An exposed phenylalanine, close to a valine and a leucine from a neighbouring helix, marked the site on the P-II family nitrogen regulator of Kiloniella laminariae. Polar and charged residues surrounded this greasy patch and continued into an adjoining loop. The binder was an antibody Fv, varied in rounds that were each compared with the current lead, the best design up to that point. All structures and changes in binding described here were computed, and none was measured.

Target sequence: MSDKKQPKLVVIITESVIETTLLTDLEVLGVKGFTISDVRGRGHRGTRAGEWGIDGNIRIEIVCGESLSDQILAFLEQKYYDNYAMITYCSDVSVIRPEKFLG

Starting Fv: VH: QVQLQQSGAELARPGASVKLSCKASGYDFTSRASQWLKQRPGQGLEWIGAIYPAIDLTKFTQKFKDKATLTADKSSTTAYMQLSSLASEDSAVYYCAREAPGSFGADYWGQGTTLTVSS VL: QAVVTQESALTTSPGETVTLTCRSSTGAVFTGYLVNWVQEKPDHLFTGLIGGTSRRAPGVPARFSGSLIGDKAALIITGAQTEDEAIYFCALEIGFLSVFGGGTKLTVL

This is the structural model for those sequences.
Amino acid sequence: MSDKKQPKLVVIITESVIETTLLTDLEVLGVKGFTISDVRGRGHRGTRAGEWGIDGNIRIEIVCGESLSDQILAFLEQKYYDNYAMITYCSDVSVIRPEKFLG
Amino acid sequence: QVQLQQSGAELARPGASVKLSCKASGYDFTSRASQWLKQRPGQGLEWIGAIYPAIDLTKFTQKFKDKATLTADKSSTTAYMQLSSLASEDSAVYYCAREAPGSFGADYWGQGTTLTVSS
Amino acid sequence: QAVVTQESALTTSPGETVTLTCRSSTGAVFTGYLVNWVQEKPDHLFTGLIGGTSRRAPGVPARFSGSLIGDKAALIITGAQTEDEAIYFCALEIGFLSVFGGGTKLTVL
Repeated sequence: MSDKKQPKLVVIITESVIETTLLTDLEVLGVKGFTISDVRGRGHRGTRAGEWGIDGNIRIEIVCGESLSDQILAFLEQKYYDNYAMITYCSDVSVIRPEKFLG
Repeated sequence: QVQLQQSGAELARPGASVKLSCKASGYDFTSRASQWLKQRPGQGLEWIGAIYPAIDLTKFTQKFKDKATLTADKSSTTAYMQLSSLASEDSAVYYCAREAPGSFGADYWGQGTTLTVSS
Repeated sequence: QAVVTQESALTTSPGETVTLTCRSSTGAVFTGYLVNWVQEKPDHLFTGLIGGTSRRAPGVPARFSGSLIGDKAALIITGAQTEDEAIYFCALEIGFLSVFGGGTKLTVL
């Protein structure tokens, strides 16, 4: 990257059933660390994807650089978004010792 | 309509290399992985590997890491698999397939390319 | 790398419920693995049936369902029909990798 990098927080909220497969895919993409929590919530979705709150849900938090955050978002849209209940968002964050999250 | 058109049958000698092609149409080629599989008579299917053009990633089953090379040409919407150091066990039918959305595996498949390796 | 094991052959009759299973050499097929099922019909016609362990692909008849049963993945055909005579492969997907079983030949008599 040619410019000063902004640390990003990627949040993925999705069905618990895909936890193992999703985390392994993220590690292959280069995710070095993450935090997972069990969560509950309710959303209005059609019948094509899973239902929020029925089979359990997880929240995954990843602090990373902008390039990896873009790759994660593209990957989730390609592989997961059409068939699973999923909300993904990215925000700018300030972290202590940001170099350890940017590569 | 989604179509995967594979290149024609190949005859090769031991030690040679061959490059198989898979022309995709009817979908956004870069939005889906292209997968490659091997089928020998009586052996079932072996997953060789996949190429994910949107994120510039290739992955292989360990058995094929030194045997196969996967590339993709986005402008011609064609995936390629090169097999090297050919031996008799490489004689098989090779399929390309499109990765289904949401990990439905491979939903659309090519017609297969037969490779025969003989001395 | 795991070896995926399936029954080599099963025979059923029209109208019967048949269950095909899929087992990993590294132990039970746990919650969180994605299991895909593919049908091969004559002339090498491959069709994806089930993805994400239990989700039917578009256009697949409702008699096909997928689940986890005990330490195995299962493809269940409720009310088998003569056109269901085919070879059925399962594949375990994790980490951008896919591992196929040897396939189960289903005969419908």

Binder residues carry H: or L: for the heavy or light chain, and target residues have no prefix. Numbering is sequential along each chain.

In the starting model, L:Phe96 lay against Asp25, Val28, Leu29 and Phe75. L:Glu93 formed a salt bridge with Lys79, L:Arg55 formed one with Glu15, and CDR-L1 met Val17 and Thr21. CDR-H3 ran along Lys79, Asp82 and Asn83.

Round 1 tested H:I55T + H:F104S, and computed binding went down. H:Ile55 in CDR-H2 had grazed Leu29 and Gln71, while H:Phe104 in CDR-H3 had rested against Asn83. Both became smaller and more polar, so a loss of nonpolar surface was a plausible cause. The variant could not be placed reliably on the target, and neither substitution could be blamed alone.

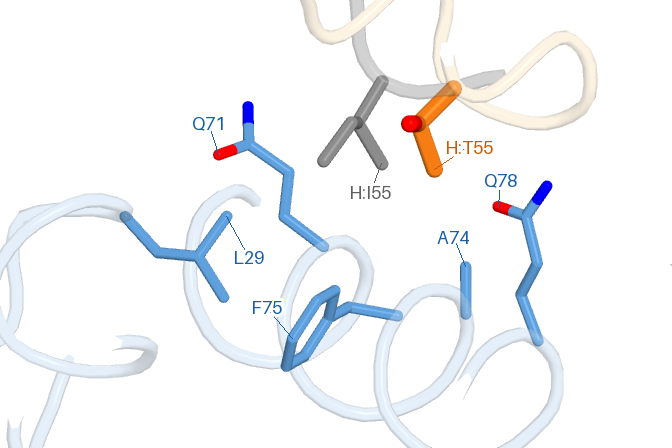
H:I55T near Leu29, Gln71, Ala74, Phe75 and Gln78, with the old side chain gray, the new one orange and target residues blue, as in all close-ups. Here and below, any dashes link polar atoms that lie close in one sampled model; the description keeps to bonds found in a majority of the models.

In round 2, H:F104E was predicted to weaken binding. The ring beside Asn83 gave way to a carboxylate, which is costly to shield from water without a charged partner. This suggested that the position suited a nonpolar side chain better than an acid, although the glutamate's own contacts remained uncertain.

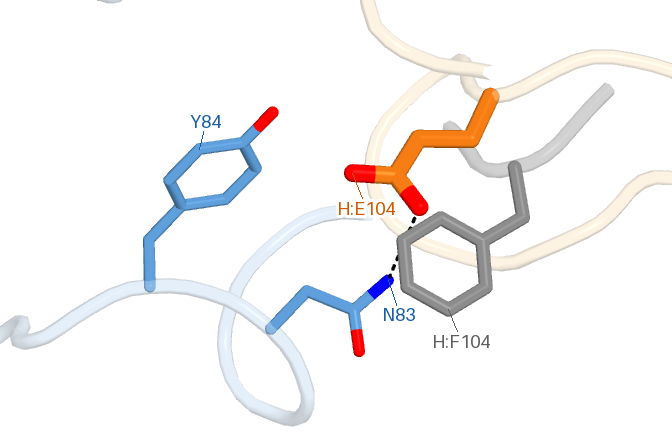
H:F104E with Asn83 and Tyr84.

Round 3 introduced L:F96N, for which predicted affinity was lower. This CDR-L3 phenylalanine had covered Val28, Leu29 and Phe75, and had also met Asp25 with both its side chain and a backbone hydrogen bond. No dependable model of the variant emerged, but a small polar amide would probably cover that hydrophobic patch poorly.

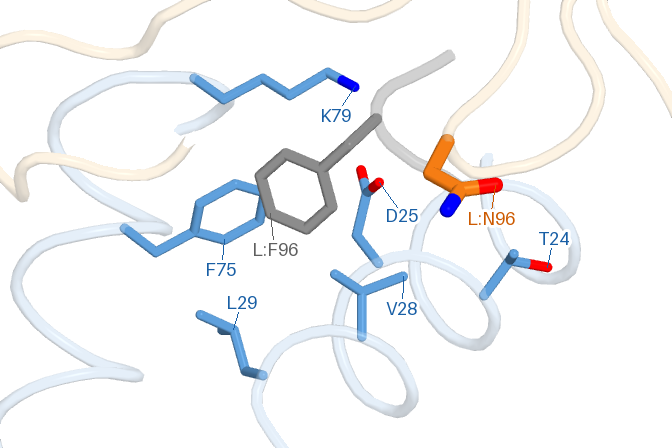
L:F96N among Thr24, Asp25, Val28, Leu29, Phe75 and Lys79.

With L:G32I + L:E93V in round 4, the modelled interface deteriorated. The backbone of L:Gly32 in CDR-L1 had hydrogen-bonded to Val17 and Thr21, and a branched side chain might have disturbed that approach. Valine at L:93 in CDR-L3 could not keep the salt bridge to Lys79. The new arrangement was unresolved, leaving either explanation open.

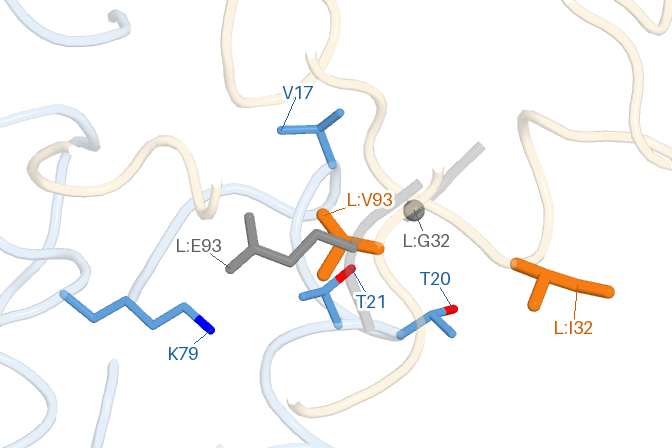
L:G32I + L:E93V laid onto the earlier design's pose, with Val17, Thr20, Thr21 and Lys79.

Round 5 tried L:G32Y alone and left computed binding about the same, so the starting design remained the current lead. Whether the backbone bonds to Val17 and Thr21 survived was unclear. Tolerance of so large a residue hinted that round 4 had suffered from the lost salt bridge, or from isoleucine's branching, more than from bulk at L:32.

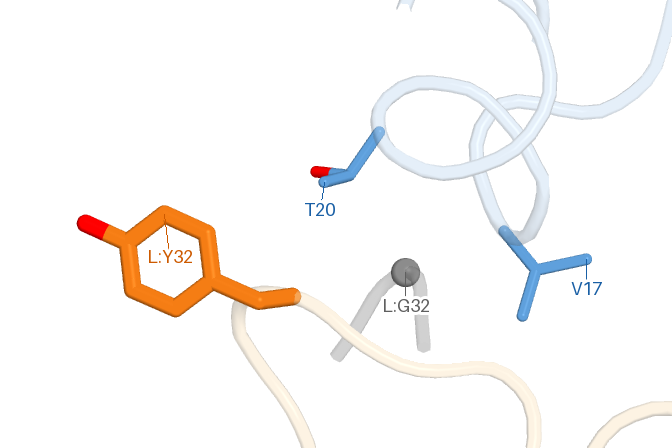
L:G32Y laid onto the earlier design's pose, beside Val17 and Thr20.

In round 6, H:P101K was expected to enhance affinity and became the current lead. The CDR-H3 proline had leaned on Asp82 and made a backbone hydrogen bond to Asn83. Lysine lay along Gln78 and Asp82 and formed a salt bridge with the latter, a likely source of the gain. Neighbouring contacts shifted too: H:Gly102 exchanged its backbone bond to Lys79 for bonds to Gln78 and Asn83, H:Ser103 bonded to the Lys79 backbone, and L:Arg55 lost its bridge to Glu15.

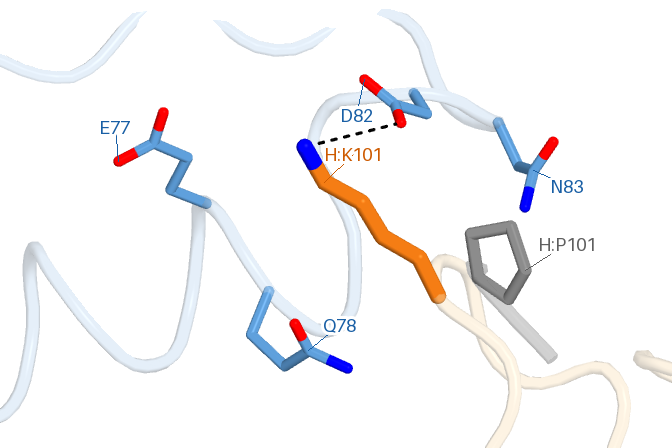
H:P101K with Glu77, Gln78, Asp82 and Asn83.

L:I94F, in round 7, sent computed binding sharply down. The CDR-L3 isoleucine had sat against Thr24 on the helix surface. Because phenylalanine is also hydrophobic, size or shape was the likelier problem, though the variant's placement was too uncertain to show a clash.

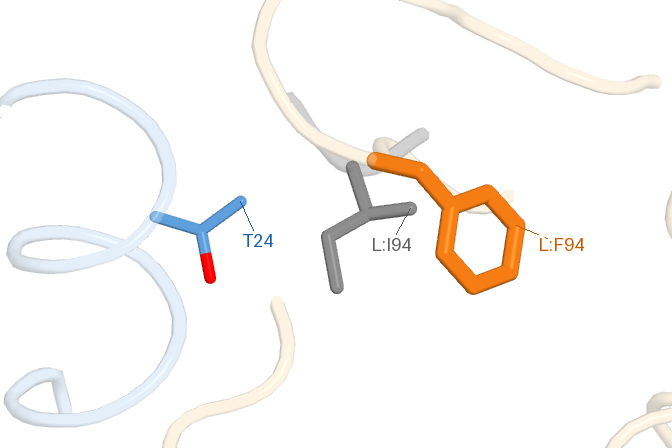
L:I94F beside Thr24.

Round 8 combined H:I55E + H:F104N, and predicted affinity was much lower. H:Ile55 had been in contact with Gln71, and H:Phe104 with Asn83. As in round 1, both hydrophobic residues became polar and no trustworthy complex was obtained. A charge near Leu29 and Phe75 may have added to the penalty, but its share could not be separated.

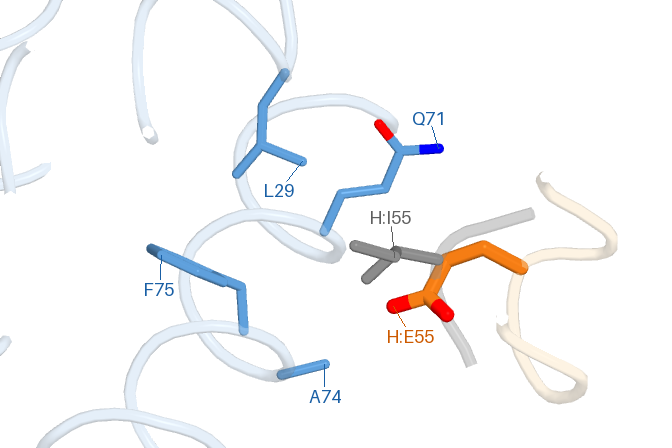
H:I55E laid onto the earlier design's pose, near Leu29, Gln71, Ala74 and Phe75.

Round 9, H:K101T + L:L34N + L:R55V, was expected to reduce affinity. Threonine gave up the charge that paired with Asp82, and asparagine replaced a CDR-L1 leucine nestled against Thr21. Valine removed a CDR-L2 arginine that had bonded to the Asn83 backbone and lain along Asn83 and Tyr84. Any of these could have mattered, and the new contacts could not be established.

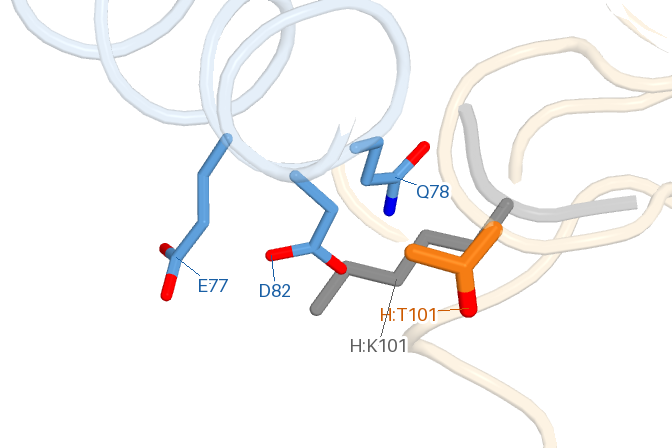
H:K101T with Glu77, Gln78 and Asp82.

H:A54L improved the modelled interface in round 10 and was carried forward. The CDR-H2 alanine had made no consistent contact with the target, whereas leucine reached Ala74. The short target side chain presumably left room for a longer hydrophobic partner, which could bury more surface without bringing in an unpaired polar group.

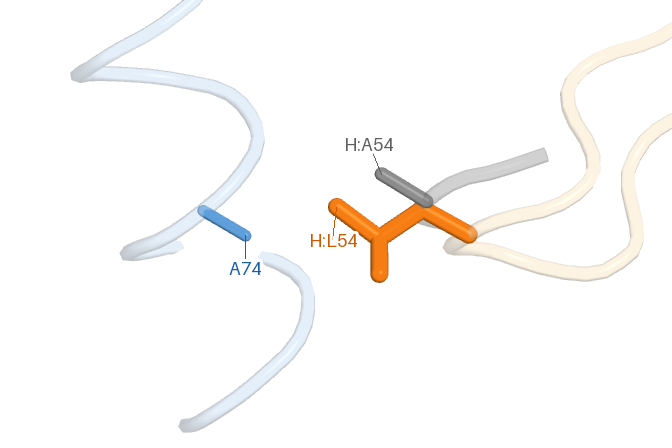
H:A54L next to Ala74.

In round 11, L:L34V made little difference to predicted affinity and was not retained. The shorter valine only brushed Thr21, where leucine had fitted closely. Snug contact here therefore seemed to contribute little, at least while the residue stayed nonpolar.

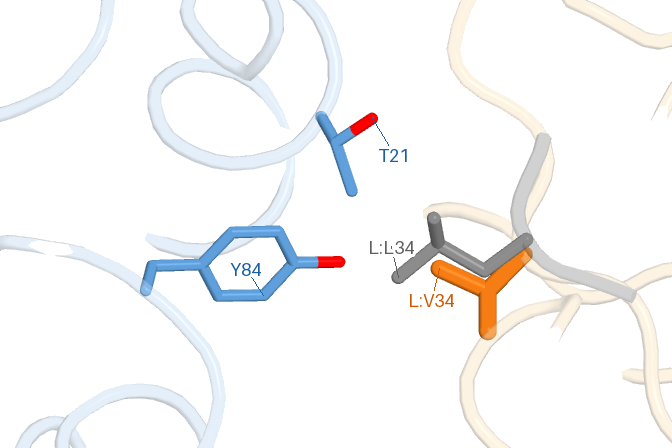
L:L34V with Thr21 and Tyr84.

Computed binding went up in round 12 with L:V29I + L:T31E + L:A57L, and all three entered the current lead. Neither L:29 in CDR-L1 nor L:57 in CDR-L2 engaged the target steadily, before or after. L:Glu31 gained only a glancing approach to Thr20. The contacts did not explain the improvement.

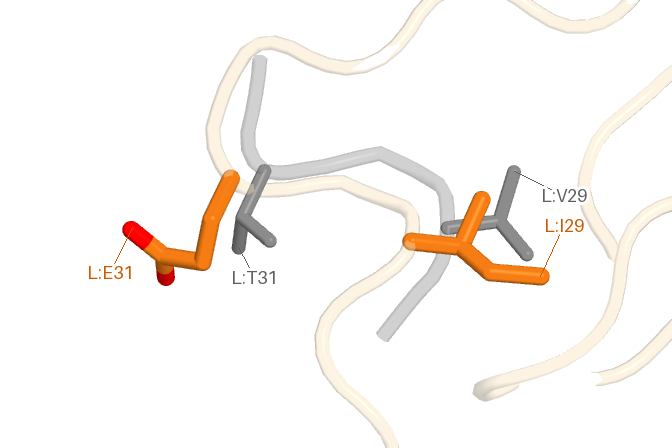
L:T31E and L:V29I, with no target residue close enough to be drawn.

Round 13 tested H:E99R + L:G95R, and the modelled interface deteriorated severely. H:Glu99 in CDR-H3 had no lasting target contact, but reversing its charge could have unsettled the loop. L:Gly95 in CDR-L3 had hydrogen-bonded through its backbone to Asp25, a close approach that might leave no room for arginine despite the complementary charge. Without a credible model of the variant, both ideas remained conjecture.

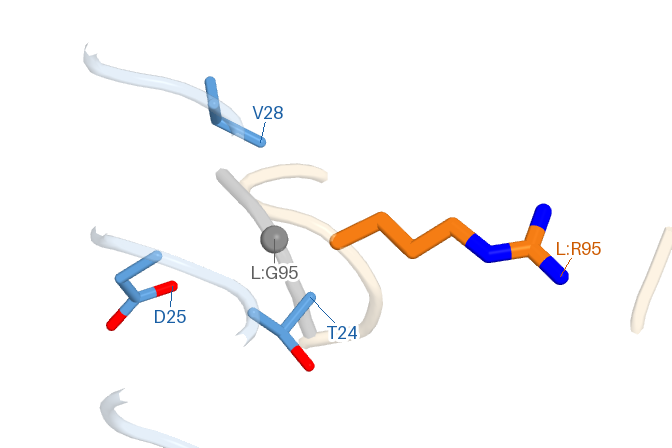
L:G95R laid onto the earlier design's pose, with Thr24, Asp25 and Val28.

In round 14, H:L57F + H:F104I was predicted to strengthen binding, and the pair was adopted. At H:57 in CDR-H2, a leucine against Val28 became a phenylalanine against Leu29, a chemically suitable match. H:Phe104 had by then settled against Phe75 and Lys79, yet the isoleucine replacing it held no steady target contact. The ring at H:104 thus appeared dispensable in this setting, and isoleucine, unlike the earlier replacements, kept the position hydrophobic. Neither substitution was tested alone.

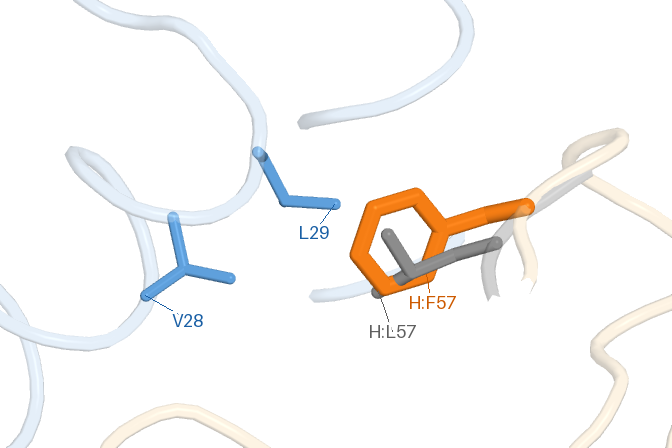
H:L57F beside Val28 and Leu29.

Predicted affinity was far lower for H:R32V + H:I55L + L:E31N in round 15. The faint contacts of H:32 in CDR-H1 with Gln78 and of L:31 with Thr20 persisted. Leucine at H:55 kept the backbone hydrogen bond to Gln71 but lost isoleucine's side-chain contact with it. H:Phe57 also left Leu29, and H:Lys59 left Val28. These losses suggested that CDR-H2 had loosened, without identifying which substitution was responsible.

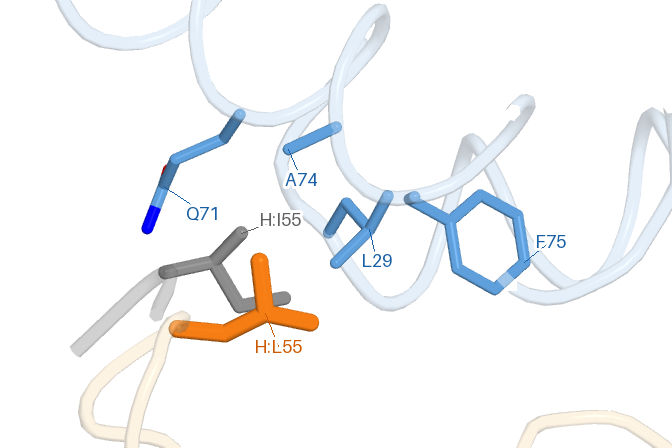
H:I55L near Leu29, Gln71, Ala74 and Phe75.

Round 16, H:S31K, left the modelled interface essentially unchanged, and the current lead stood. Serine and lysine alike only skimmed Gln78 from CDR-H1. The added charge found no partner and probably stayed in solvent.

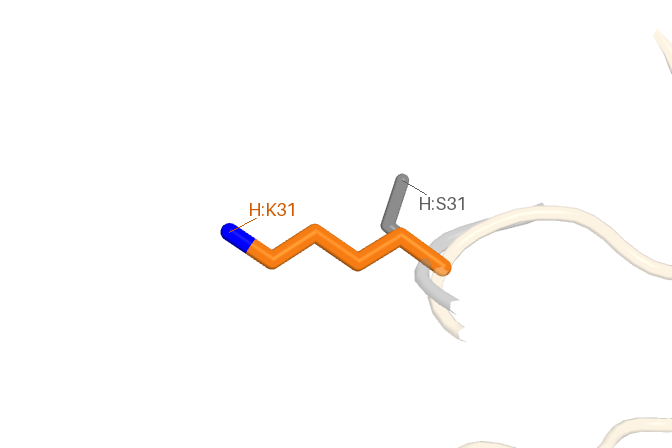
H:S31K, with no target residue near enough to be drawn.

In round 17, H:A33G + H:K101P + L:Y33H was expected to reduce affinity greatly. H:Gly33 in CDR-H1 came marginally within reach of Gln78, and histidine at L:33 in CDR-L1 touched Thr21 as lightly as tyrosine had. Proline regained its backbone bond to Asn83 but gave up the Asp82 salt bridge and the contact with Gln78, to which H:Gly102 also lost its bond. New contacts of H:Tyr52 with Gln78, H:Ile55 with Ala74 and H:Ser103 with the Lys79 backbone evidently did not compensate. The result agreed with round 6, although the other substitutions may have contributed.

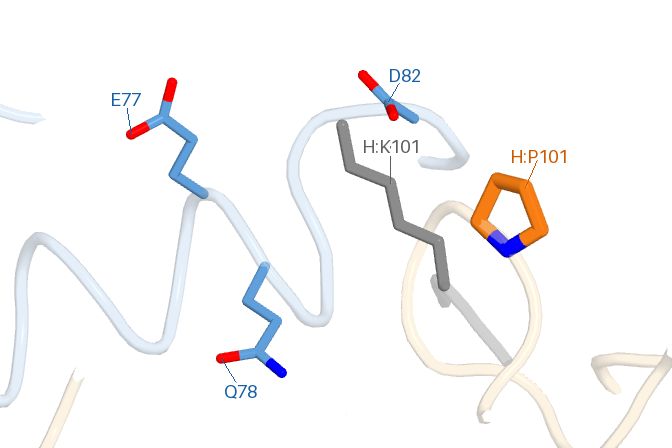
H:K101P with Glu77, Gln78 and Asp82.

The best design overall was that of round 14, carrying H:A54L + H:L57F + H:P101K + H:F104I + L:V29I + L:T31E + L:A57L. Its predicted affinity was far higher than that of the starting Fv, and its interface was modelled with moderate confidence.

Final Fv: VH: QVQLQQSGAELARPGASVKLSCKASGYDFTSRASQWLKQRPGQGLEWIGAIYPLIDFTKFTQKFKDKATLTADKSSTTAYMQLSSLASEDSAVYYCAREAKGSIGADYWGQGTTLTVSS VL: QAVVTQESALTTSPGETVTLTCRSSTGAIFEGYLVNWVQEKPDHLFTGLIGGTSRRLPGVPARFSGSLIGDKAALIITGAQTEDEAIYFCALEIGFLSVFGGGTKLTVL

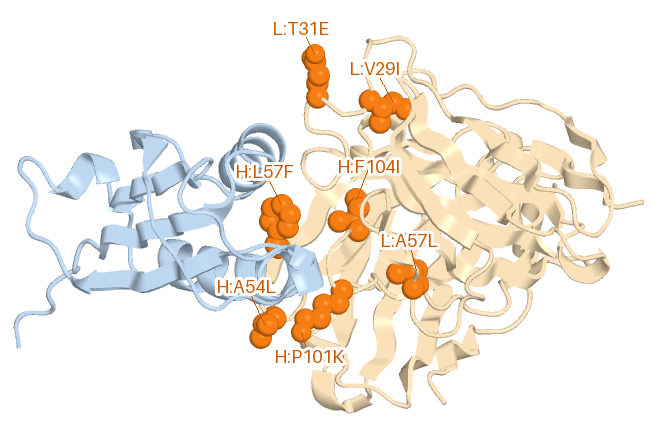
The whole final complex, with the target pale blue, the binder pale orange and side chains that differ from the start as orange spheres.

Taken together, the predictions favored hydrophobic cover over the helices, bordered by paired charges. The clearest support, from single substitutions, was for an aromatic ring at L:96 over Val28, Leu29 and Phe75, leucine at H:54 against Ala74, isoleucine at L:94 against Thr24, and lysine at H:101 reaching Asp82. Evidence from combined substitutions was consistent with phenylalanine at H:57 against Leu29, isoleucine at H:55 beside Gln71, glutamate at L:93 opposite Lys79, and glycine at L:95 close to Asp25. H:104 fared best when hydrophobic, even without a steady target contact.

The predictions argued against a small polar residue at L:96, a bulky ring at L:94, an acid at H:104 and proline at H:101. More tentatively, they disfavored polar residues at H:55 and the paired arginines at H:99 and L:95. Tyrosine at L:32, valine at L:34 and lysine at H:31 were tolerated but brought no computed gain.